# Side-chain swaps in a minibinder for acireductone dioxygenase

The target is acireductone dioxygenase from Alcanivorax borkumensis.

Target sequence: MHSELKVFSDQAPGRVEQHLTDKAAMARVLASAGIRYEQWQANQALSDDPQQDEVIQAYQADIDRLIADEGYQTVDVVSMVPDHPEKTAFRQKFLEEHRHSEDEVRFFVEGQGLFTLHINGKVYEVLCSKGDLISVPANTPHWFDMGPEPRFVAIRLFNNPDGWVANFTGSDIAQQFNRLA

Starting binder sequence: GDDEEDEAARLFLRVRRYLKSDRHREERREVRDRIAAVGDDDDAAVRIALDLFTEATRRVVGRELTRSQERYFRRLLRKLLKEPFFLLFFPDS

The two are predicted to dock like this:
């Protein structure tokens, strides 16, 4: 399971400007775009389809640190398994370009997901995997692809309940960029 | 004003966290089924969700929602019932 970054001009979706697999290099490029990307320890044993209480208890120290140091006020666990009956409908809705009015941190403790961020004329395709923490600043256009057979556990932190609300841009730009296979 | 909304938001998060624990999973599933049963009636769906959060508030803080807190919860739940990451709050099994 790997992480990678591909960078494109939003005017040239077929032409990769940068392709990085070294996490330190990825963090540097993402930081220059205002995006936090870090490696955290995803070393706690979890059951195959863990409920929220199990995940939060396992990562309580990390969650408490993020709340105390960064000012995030709400935590949620998002998980998906390939047998989830609504996986296709949920995938399709997350694939539309949207923004949230609140900063959002996602910490992948299992599996992977493709975050694509549209910033200042560039598109950043960030394949996050186990141990990756990524922060999406408020009002940053983005979309998320869980793949056709999703299996992941991610801890989400944000500032208030409006962080669950997606404000869709109405753009179809996401259709021009890569999908998670 | 804004201080009241911030307090309502914090209460909402506390009550949601309480409800999302495993011991309340059956309660969340039953509410999901009731919301599904009302189809496209958004007002009915919001009332069902709001009843869950109102009752849970009594359990968490020992008192009723104020009128302004209830108004905040109702408005928020109307938005959240359309959001997939929020809807995972309601288990399907």
């Amino acid at each position: 399971m790997h992480s990678e970054l591909k960078v494109f001009s939003d005017q040239a979706p077929g032409r990769v400007e940068q392709h990085l697999t070294d996490k330190a290099a990825m963090a540097r490029v993402l930081a220059s775009a205002g995006i936090r990307y870090e490696q955290w320890q995803a070393n706690q044993a979890l059951s195959d389809d863990p409920q929220q209480d199990e995940v939060i208890q396992a990562y309580q120290a990390d969650i408490d640190r993020l709340i105390a140091d960064e000012g995030y006020q709400t935590v949620d666990v998002v998980s998906m398994v390939p047998d989830h009956p609504e996986k296709t409908a949920f995938r399709q809705k997350f694939l539309e370009e949207h923004r949230h009015s609140e900063d959002e941190v996602r910490f992948f403790v299992e599996g992977q997901g493709l975050f694509t961020l549209h910033i200042n004329g560039k598109v950043y395709e960030v394949l996050c995997s186990k141990g990756d923490l990524i922060s999406v600043p408020a009002n940053t256009p983005h979309w998320f692809d869980m793949g056709p057979e999703p299996r992941f556990v991610a801890i989400r932190l944000f500032n208030n309940p409006d962080g669950w609300v997606a404000n869709f841009t109405g753009s179809d730009i996401a259709q021009q960029f890569n999908r998670l296979a | 004003g804004d201080d009241e909304e911030d307090e309502a938001a914090r209460l909402f998060l506390r009550v949601r966290r309480y409800l999302k624990s495993d011991r309340h999973r059956e309660e969340r599933r039953e509410v999901r089924d009731r919301i599904a049963a009302v189809g496209d009636d958004d007002d009915a769906a919001v009332r069902i969700a709001l009843d869950l959060f109102t009752e849970a508030t009594r359990r968490v803080v020992g008192r009723e929602l104020t009128r302004s807190q209830e108004r905040y919860f109702r408005r928020l739940l109307r938005k959240l019932l359309k959001e997939p990451f929020f809807l995972l709050f309601f288990p399907d099994s």

All structures and outcomes here are computed predictions, not laboratory measurements.

1. The swap p.Glu83Asp shortens a binder loop residue that rests against the target's Trp164, Val165 and Ala166 and hydrogen-bonds to the Ala166 backbone. For this variant, we'd expect binding to be weaker than that of the starting design, which stays the running best. No reliable bound arrangement emerges. Aspartate keeps the charge but is one carbon shorter, so it may not reach that backbone.

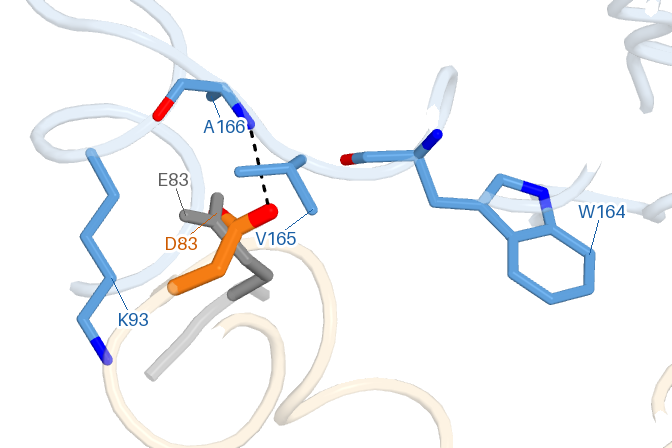
The p.Glu83Asp swap, old side chain in gray and new in orange, with target Lys93, Trp164, Val165 and Ala166 in blue. Here and below, any dashes link polar atoms that lie close in one sampled model; some don't hold up in repeat predictions, and the text doesn't count them.

2. In p.Lys79Leu/p.Glu83Val, the same glutamate changes along with Lys79 in binder helix 4, which forms a salt bridge with target Asp162 and touches Val165. What the pair does, basically, is sharply reduce predicted binding. The binder cannot be placed with confidence. Neither hydrophobic side chain can make the old polar bonds, a plausible cost that we can't divide between the swaps.

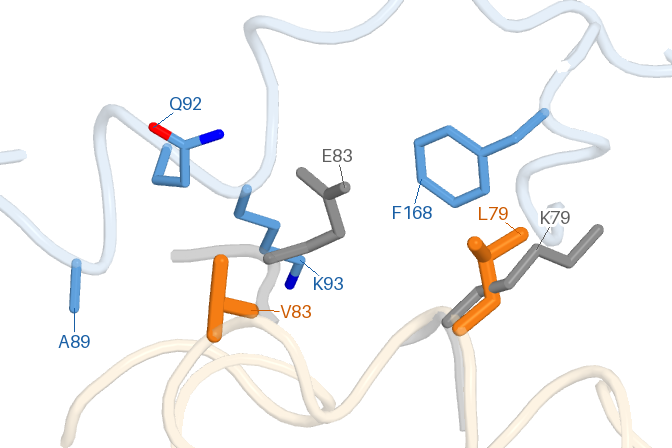
The p.Lys79Leu/p.Glu83Val swaps, with the old binder overlaid on the new pose and target Ala89, Gln92, Lys93 and Phe168 drawn.

3. Next is p.Arg16Tyr/p.Phe85Asn. Arg16, in binder helix 1, pairs with target Asp76 and touches Trp164, while Phe85, in binder helix 5, lies against target Val78, Phe94 and Arg156. The computed verdict: a large gain, and both swaps carry forward. Tyr16 hydrogen-bonds to Asp76 and leans on both it and Trp164. Asn85 touches Phe94 and Trp164, and its backbone hydrogen-bonds to Arg156. Helix 1 also picks up contacts with target Gln73 and Thr74. Tyrosine's ring and hydroxyl probably suit this aromatic and acidic patch, and asparagine may fit its partly polar surroundings, but neither swap is tested alone.

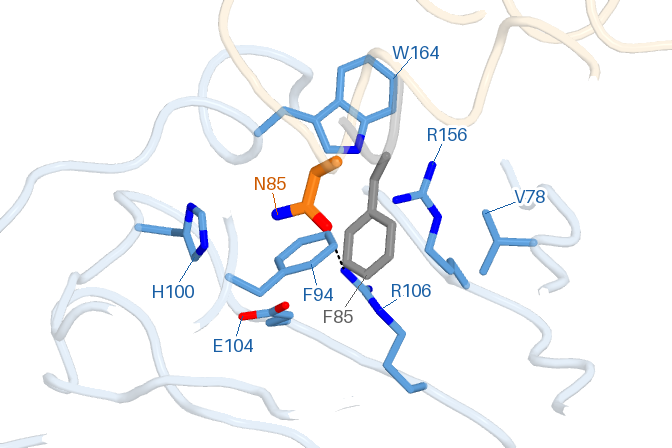
The p.Phe85Asn swap among target Val78, Phe94, Arg106, Arg156 and Trp164.

4. The variant p.Arg17Ile/p.Asp92Trp replaces a helix 1 arginine that hydrogen-bonds to target Thr74 and an aspartate in the binder's tail that touches target His84 and Pro85. With these swaps, modelled binding appears enhanced, making this the running best. Ile17 sits against Thr74, and Trp92 spreads across target Val81, Asp83, His84 and Pro85. Binder Leu13 trades target Gln73 and Thr74 for Phe158. The broad tryptophan ring may help by covering more of the target loop, though isoleucine could contribute too.

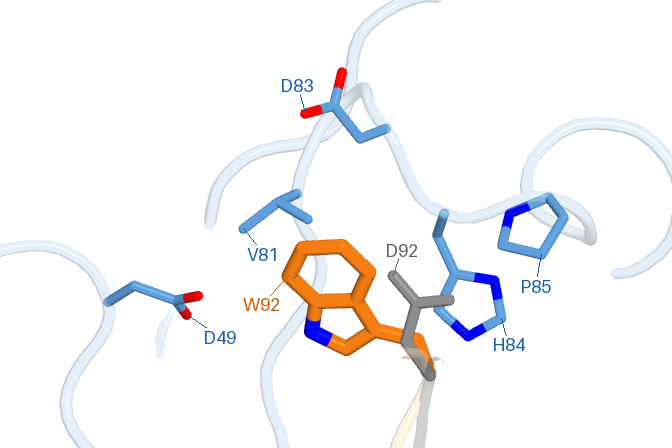
The p.Asp92Trp swap beside target Val81, Asp83, His84 and Pro85.

5. With p.Glu83Gln/p.Asn85Asp, a negative charge moves along the binder. Glu83 contacts target Trp164 through Ala166, while Asn85 touches target Phe94 and Trp164 and hydrogen-bonds to Arg106 and Arg156. We'd expect this variant to bind more weakly than the running best. Gln83 keeps the bond to Ala166, but both new residues lose Trp164. Asp85 forms a salt bridge with Arg106, loses the backbone bond to Arg156 and lies near the target's negative Glu104. Lost contacts and repulsion may together outweigh the new bridge.

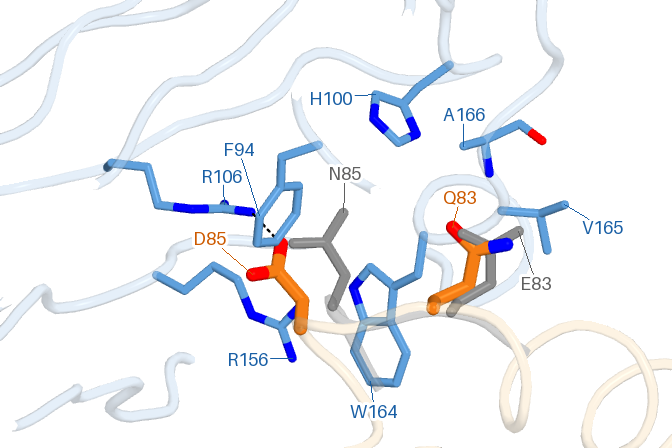
The p.Glu83Gln/p.Asn85Asp swaps with target Phe94, Arg106, Arg156, Trp164 and Ala166.

6. The single swap p.Asn85Glu puts a longer, acidic side chain where the binder's asparagine meets target Phe94, Trp164, Arg106 and Arg156. What it does, basically, is leave predicted binding about as it was, so Asn85 stays. Glu85 forms salt bridges with both arginines and touches target Val78 and Phe94, but leaves Trp164 and approaches Glu104. With both kinds of charge lining this pocket, attraction and repulsion may roughly cancel.

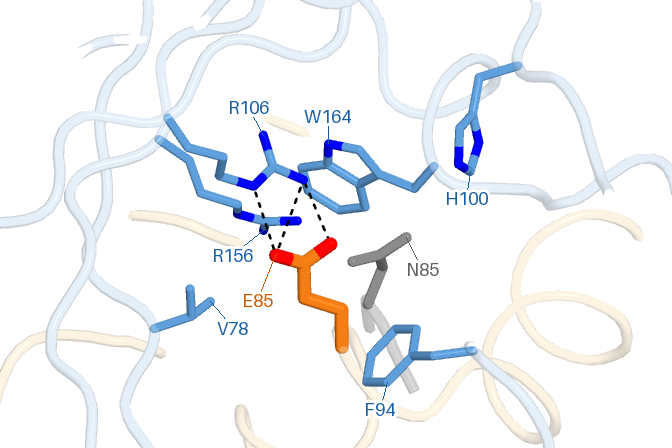
The p.Asn85Glu swap among target Val78, Phe94, Arg106, Arg156 and Trp164.

7. In p.Tyr16Arg/p.Tyr72Lys, two binder tyrosines become positive residues. Tyr16 hydrogen-bonds to target Asp76 and Arg156 and rests on Trp164, while Tyr72, in helix 4, hydrogen-bonds to target Asp162. The predicted verdict: a large loss. There is no dependable model of the complex to inspect. Restoring Arg16 removes the ring and could put a positive charge near Arg156, although Lys72 may share the blame.

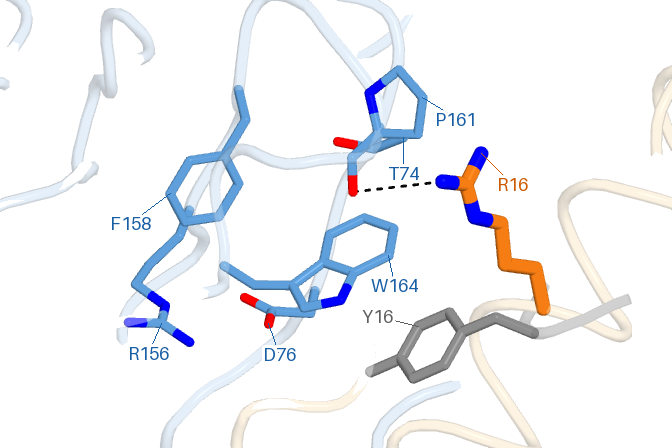
The p.Tyr16Arg swap with target Asp76, Arg156, Phe158 and Trp164.

8. The swap p.Tyr72Arg changes only the binder tyrosine that hydrogen-bonds to target Asp162. In its presence, predicted binding appears enhanced, and Arg72 joins the running best. The hydrogen bond becomes a salt bridge, and binder Leu13 gains a contact with target Asn160. Pairing opposite charges at this target loop is the likely benefit.

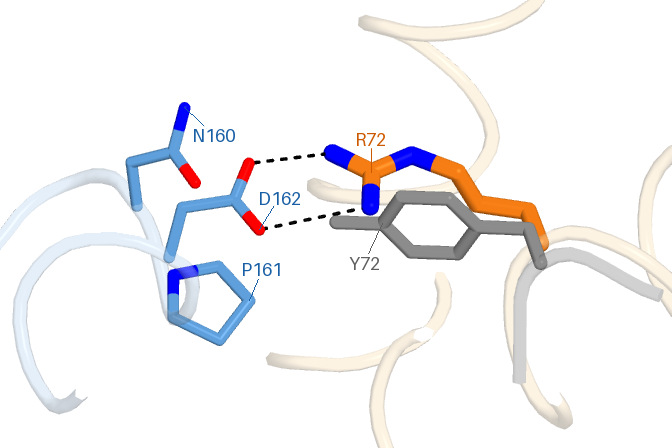
The p.Tyr72Arg swap beside target Asn160, Pro161 and Asp162.

9. Next is p.Lys20Asn/p.Pro84Glu. Lys20, in binder helix 1, forms a salt bridge with target Asp76 and hydrogen-bonds to Gln52 and the Val77 backbone. Pro84, in binder helix 5, nestles against target Phe90, Lys93 and Phe94. For this variant, we'd expect binding to be far weaker than the running best's. The binder's position becomes uncertain. Asparagine probably lacks the reach and charge for lysine's bonds, and glutamate seems poorly suited to an aromatic patch. Either could explain the drop.

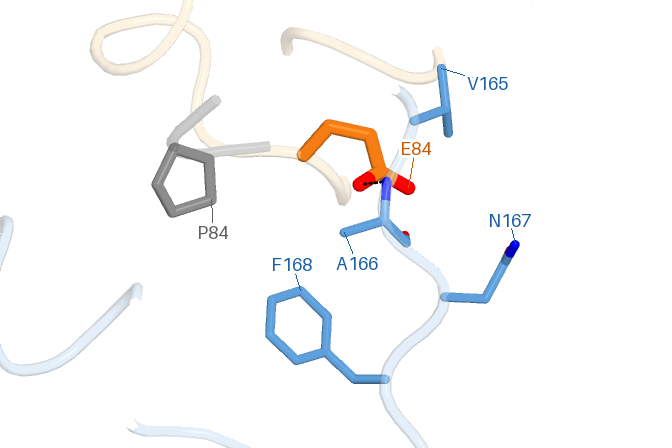
The p.Pro84Glu swap, with the old binder overlaid on the new pose and target Val165, Ala166, Asn167 and Phe168 drawn.

10. The swap p.Leu76Ile moves the branch point of a binder helix 4 side chain that touches target Pro161 and Asp162. Basically, it leaves computed binding much as it was, and Leu76 stays. Ile76 keeps Pro161 but loses Asp162, while binder Glu83 gains a salt bridge with target Lys93. Either hydrophobic shape seems adequate to cover the proline.

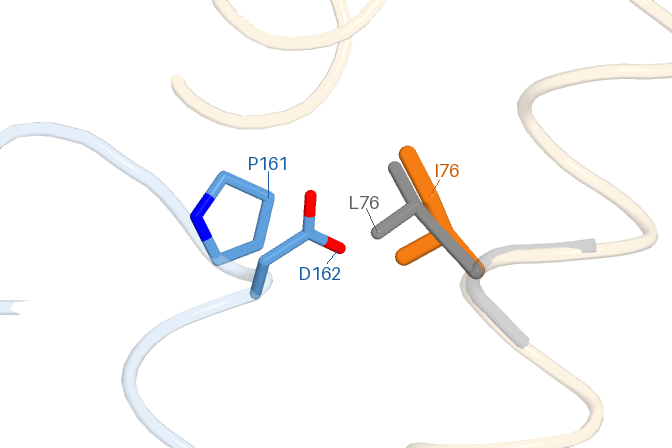
The p.Leu76Ile swap beside target Pro161 and Asp162.

11. With p.Ala9Trp, a large ring replaces the methyl group in binder helix 1 that touches target Pro161. The computed verdict: a loss. Trp9 contacts target Asn160 and Asp162 instead. Some contacts appear elsewhere, but binder Tyr16 stops leaning on target Asp76, and binder Ser21 loses its hydrogen bond to target Asp53. The ring may be too bulky for alanine's spot, nudging the helix.

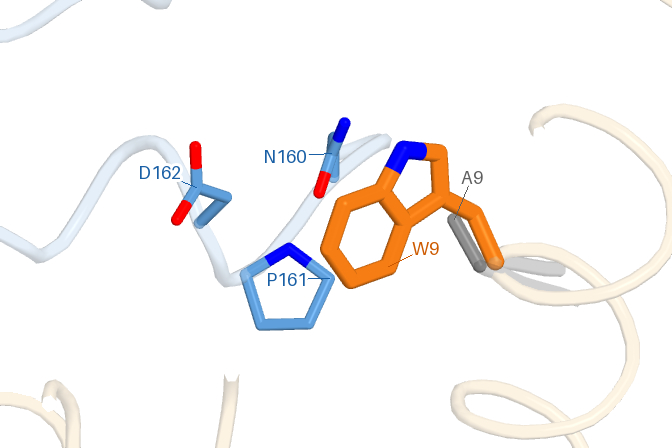
The p.Ala9Trp swap beside target Asn160, Pro161 and Asp162.

12. The variant p.Tyr16Arg/p.Trp92His changes the binder tyrosine that meets target Asp76, Arg156 and Trp164, plus the tryptophan covering target Val81 and Asp83 through Pro85. With both swaps present, predicted binding appears greatly diminished. The modelled contacts are too uncertain to interpret. Both variants that restore Arg16 fare badly, which suggests the tyrosine matters, though histidine's smaller ring could also cost contact.

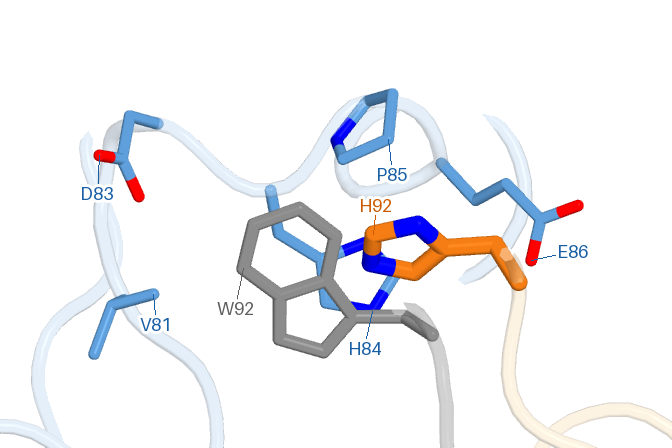
The p.Trp92His swap with target Val81, Asp83, His84, Pro85 and Glu86.

13. In p.Leu76Asn/p.Trp92Asn, asparagines replace the binder leucine on target Pro161 and Asp162 and the tryptophan on the target loop around His84. We'd expect much weaker binding than the running best's. No trustworthy placement results. Small polar side chains probably cover these surfaces poorly, but the two effects can't be separated.

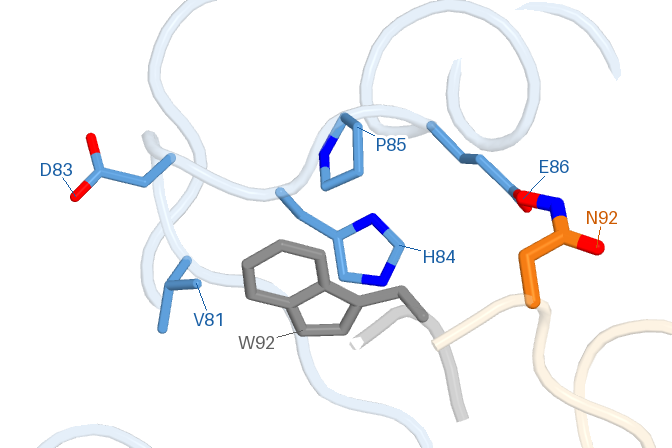
The p.Trp92Asn swap with target Val81, Asp83, His84, Pro85 and Glu86.

14. The pair p.Asn85Asp/p.Trp92Tyr alters the binder asparagine beside target Phe94, Arg106, Arg156 and Trp164, along with that same tryptophan. In its presence, modelled binding appears essentially unaffected, so neither swap is kept. Asp85 retains Phe94, Trp164 and the backbone bond to Arg156, and forms salt bridges with both arginines. Tyr92 touches target Val81 and His84 and hydrogen-bonds to Asp49, perhaps offsetting its smaller footprint. Aspartate thus seems tolerable at 85, hinting that Gln83 contributed to the loss in variant 5.

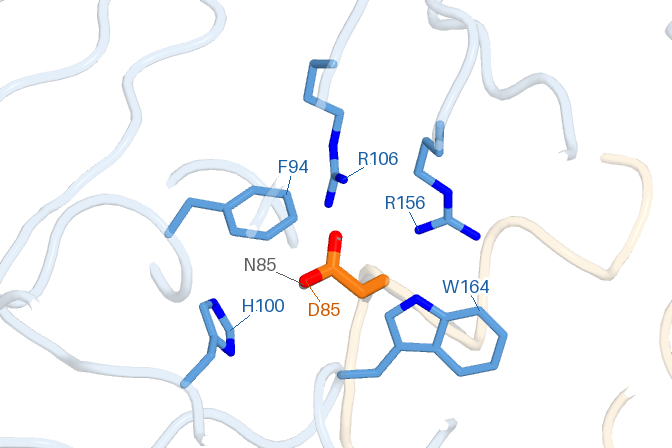
The p.Asn85Asp swap among target Phe94, His100, Arg106, Arg156 and Trp164.

The best design overall is variant 8, carrying p.Arg16Tyr/p.Arg17Ile/p.Tyr72Arg/p.Phe85Asn/p.Asp92Trp. Its interface is confidently modelled, and it is predicted to bind far better than the start.

Final binder sequence: GDDEEDEAARLFLRVYIYLKSDRHREERREVRDRIAAVGDDDDAAVRIALDLFTEATRRVVGRELTRSQERRFRRLLRKLLKEPNFLLFFPWS

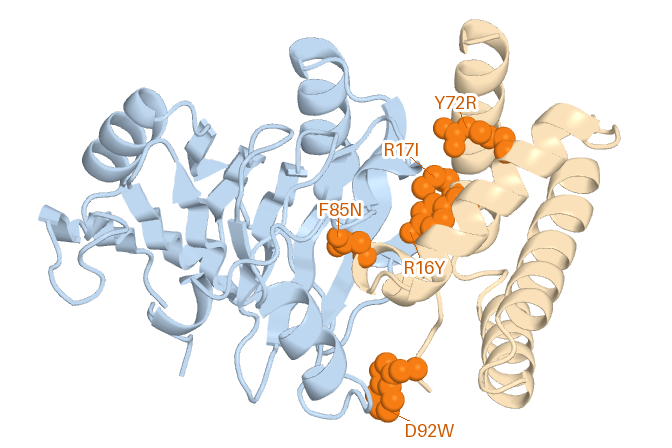
The final complex, with the target in pale blue, the binder in pale orange and side chains that differ from the start as orange spheres.

The predictions favor a binder that surrounds the target's Pro161 and Trp164 with nonpolar side chains: a small Ala9, leucine or isoleucine at 76, and the unvaried Phe12, Leu13, Leu80 and Phe86. Around that core, single swaps support arginine at 72, facing target Asp162, and glutamate at 83, reaching the target's Ala166 backbone. Binder position 85 accepts asparagine or an acid, with no clear reward for extra salt bridges.

Paired swaps point, less firmly, to Tyr16 and Lys20 around target Asp76, Ile17 on target Thr74, Pro84 against target Phe90 and Phe94, and a large aromatic residue at 92 over the target's His84 loop. The predictions argue against bulk at binder position 9, shortening Glu83, restoring Arg16, and combinations that strip out polar bonds at 79 and 83 or put small polar residues at both 76 and 92.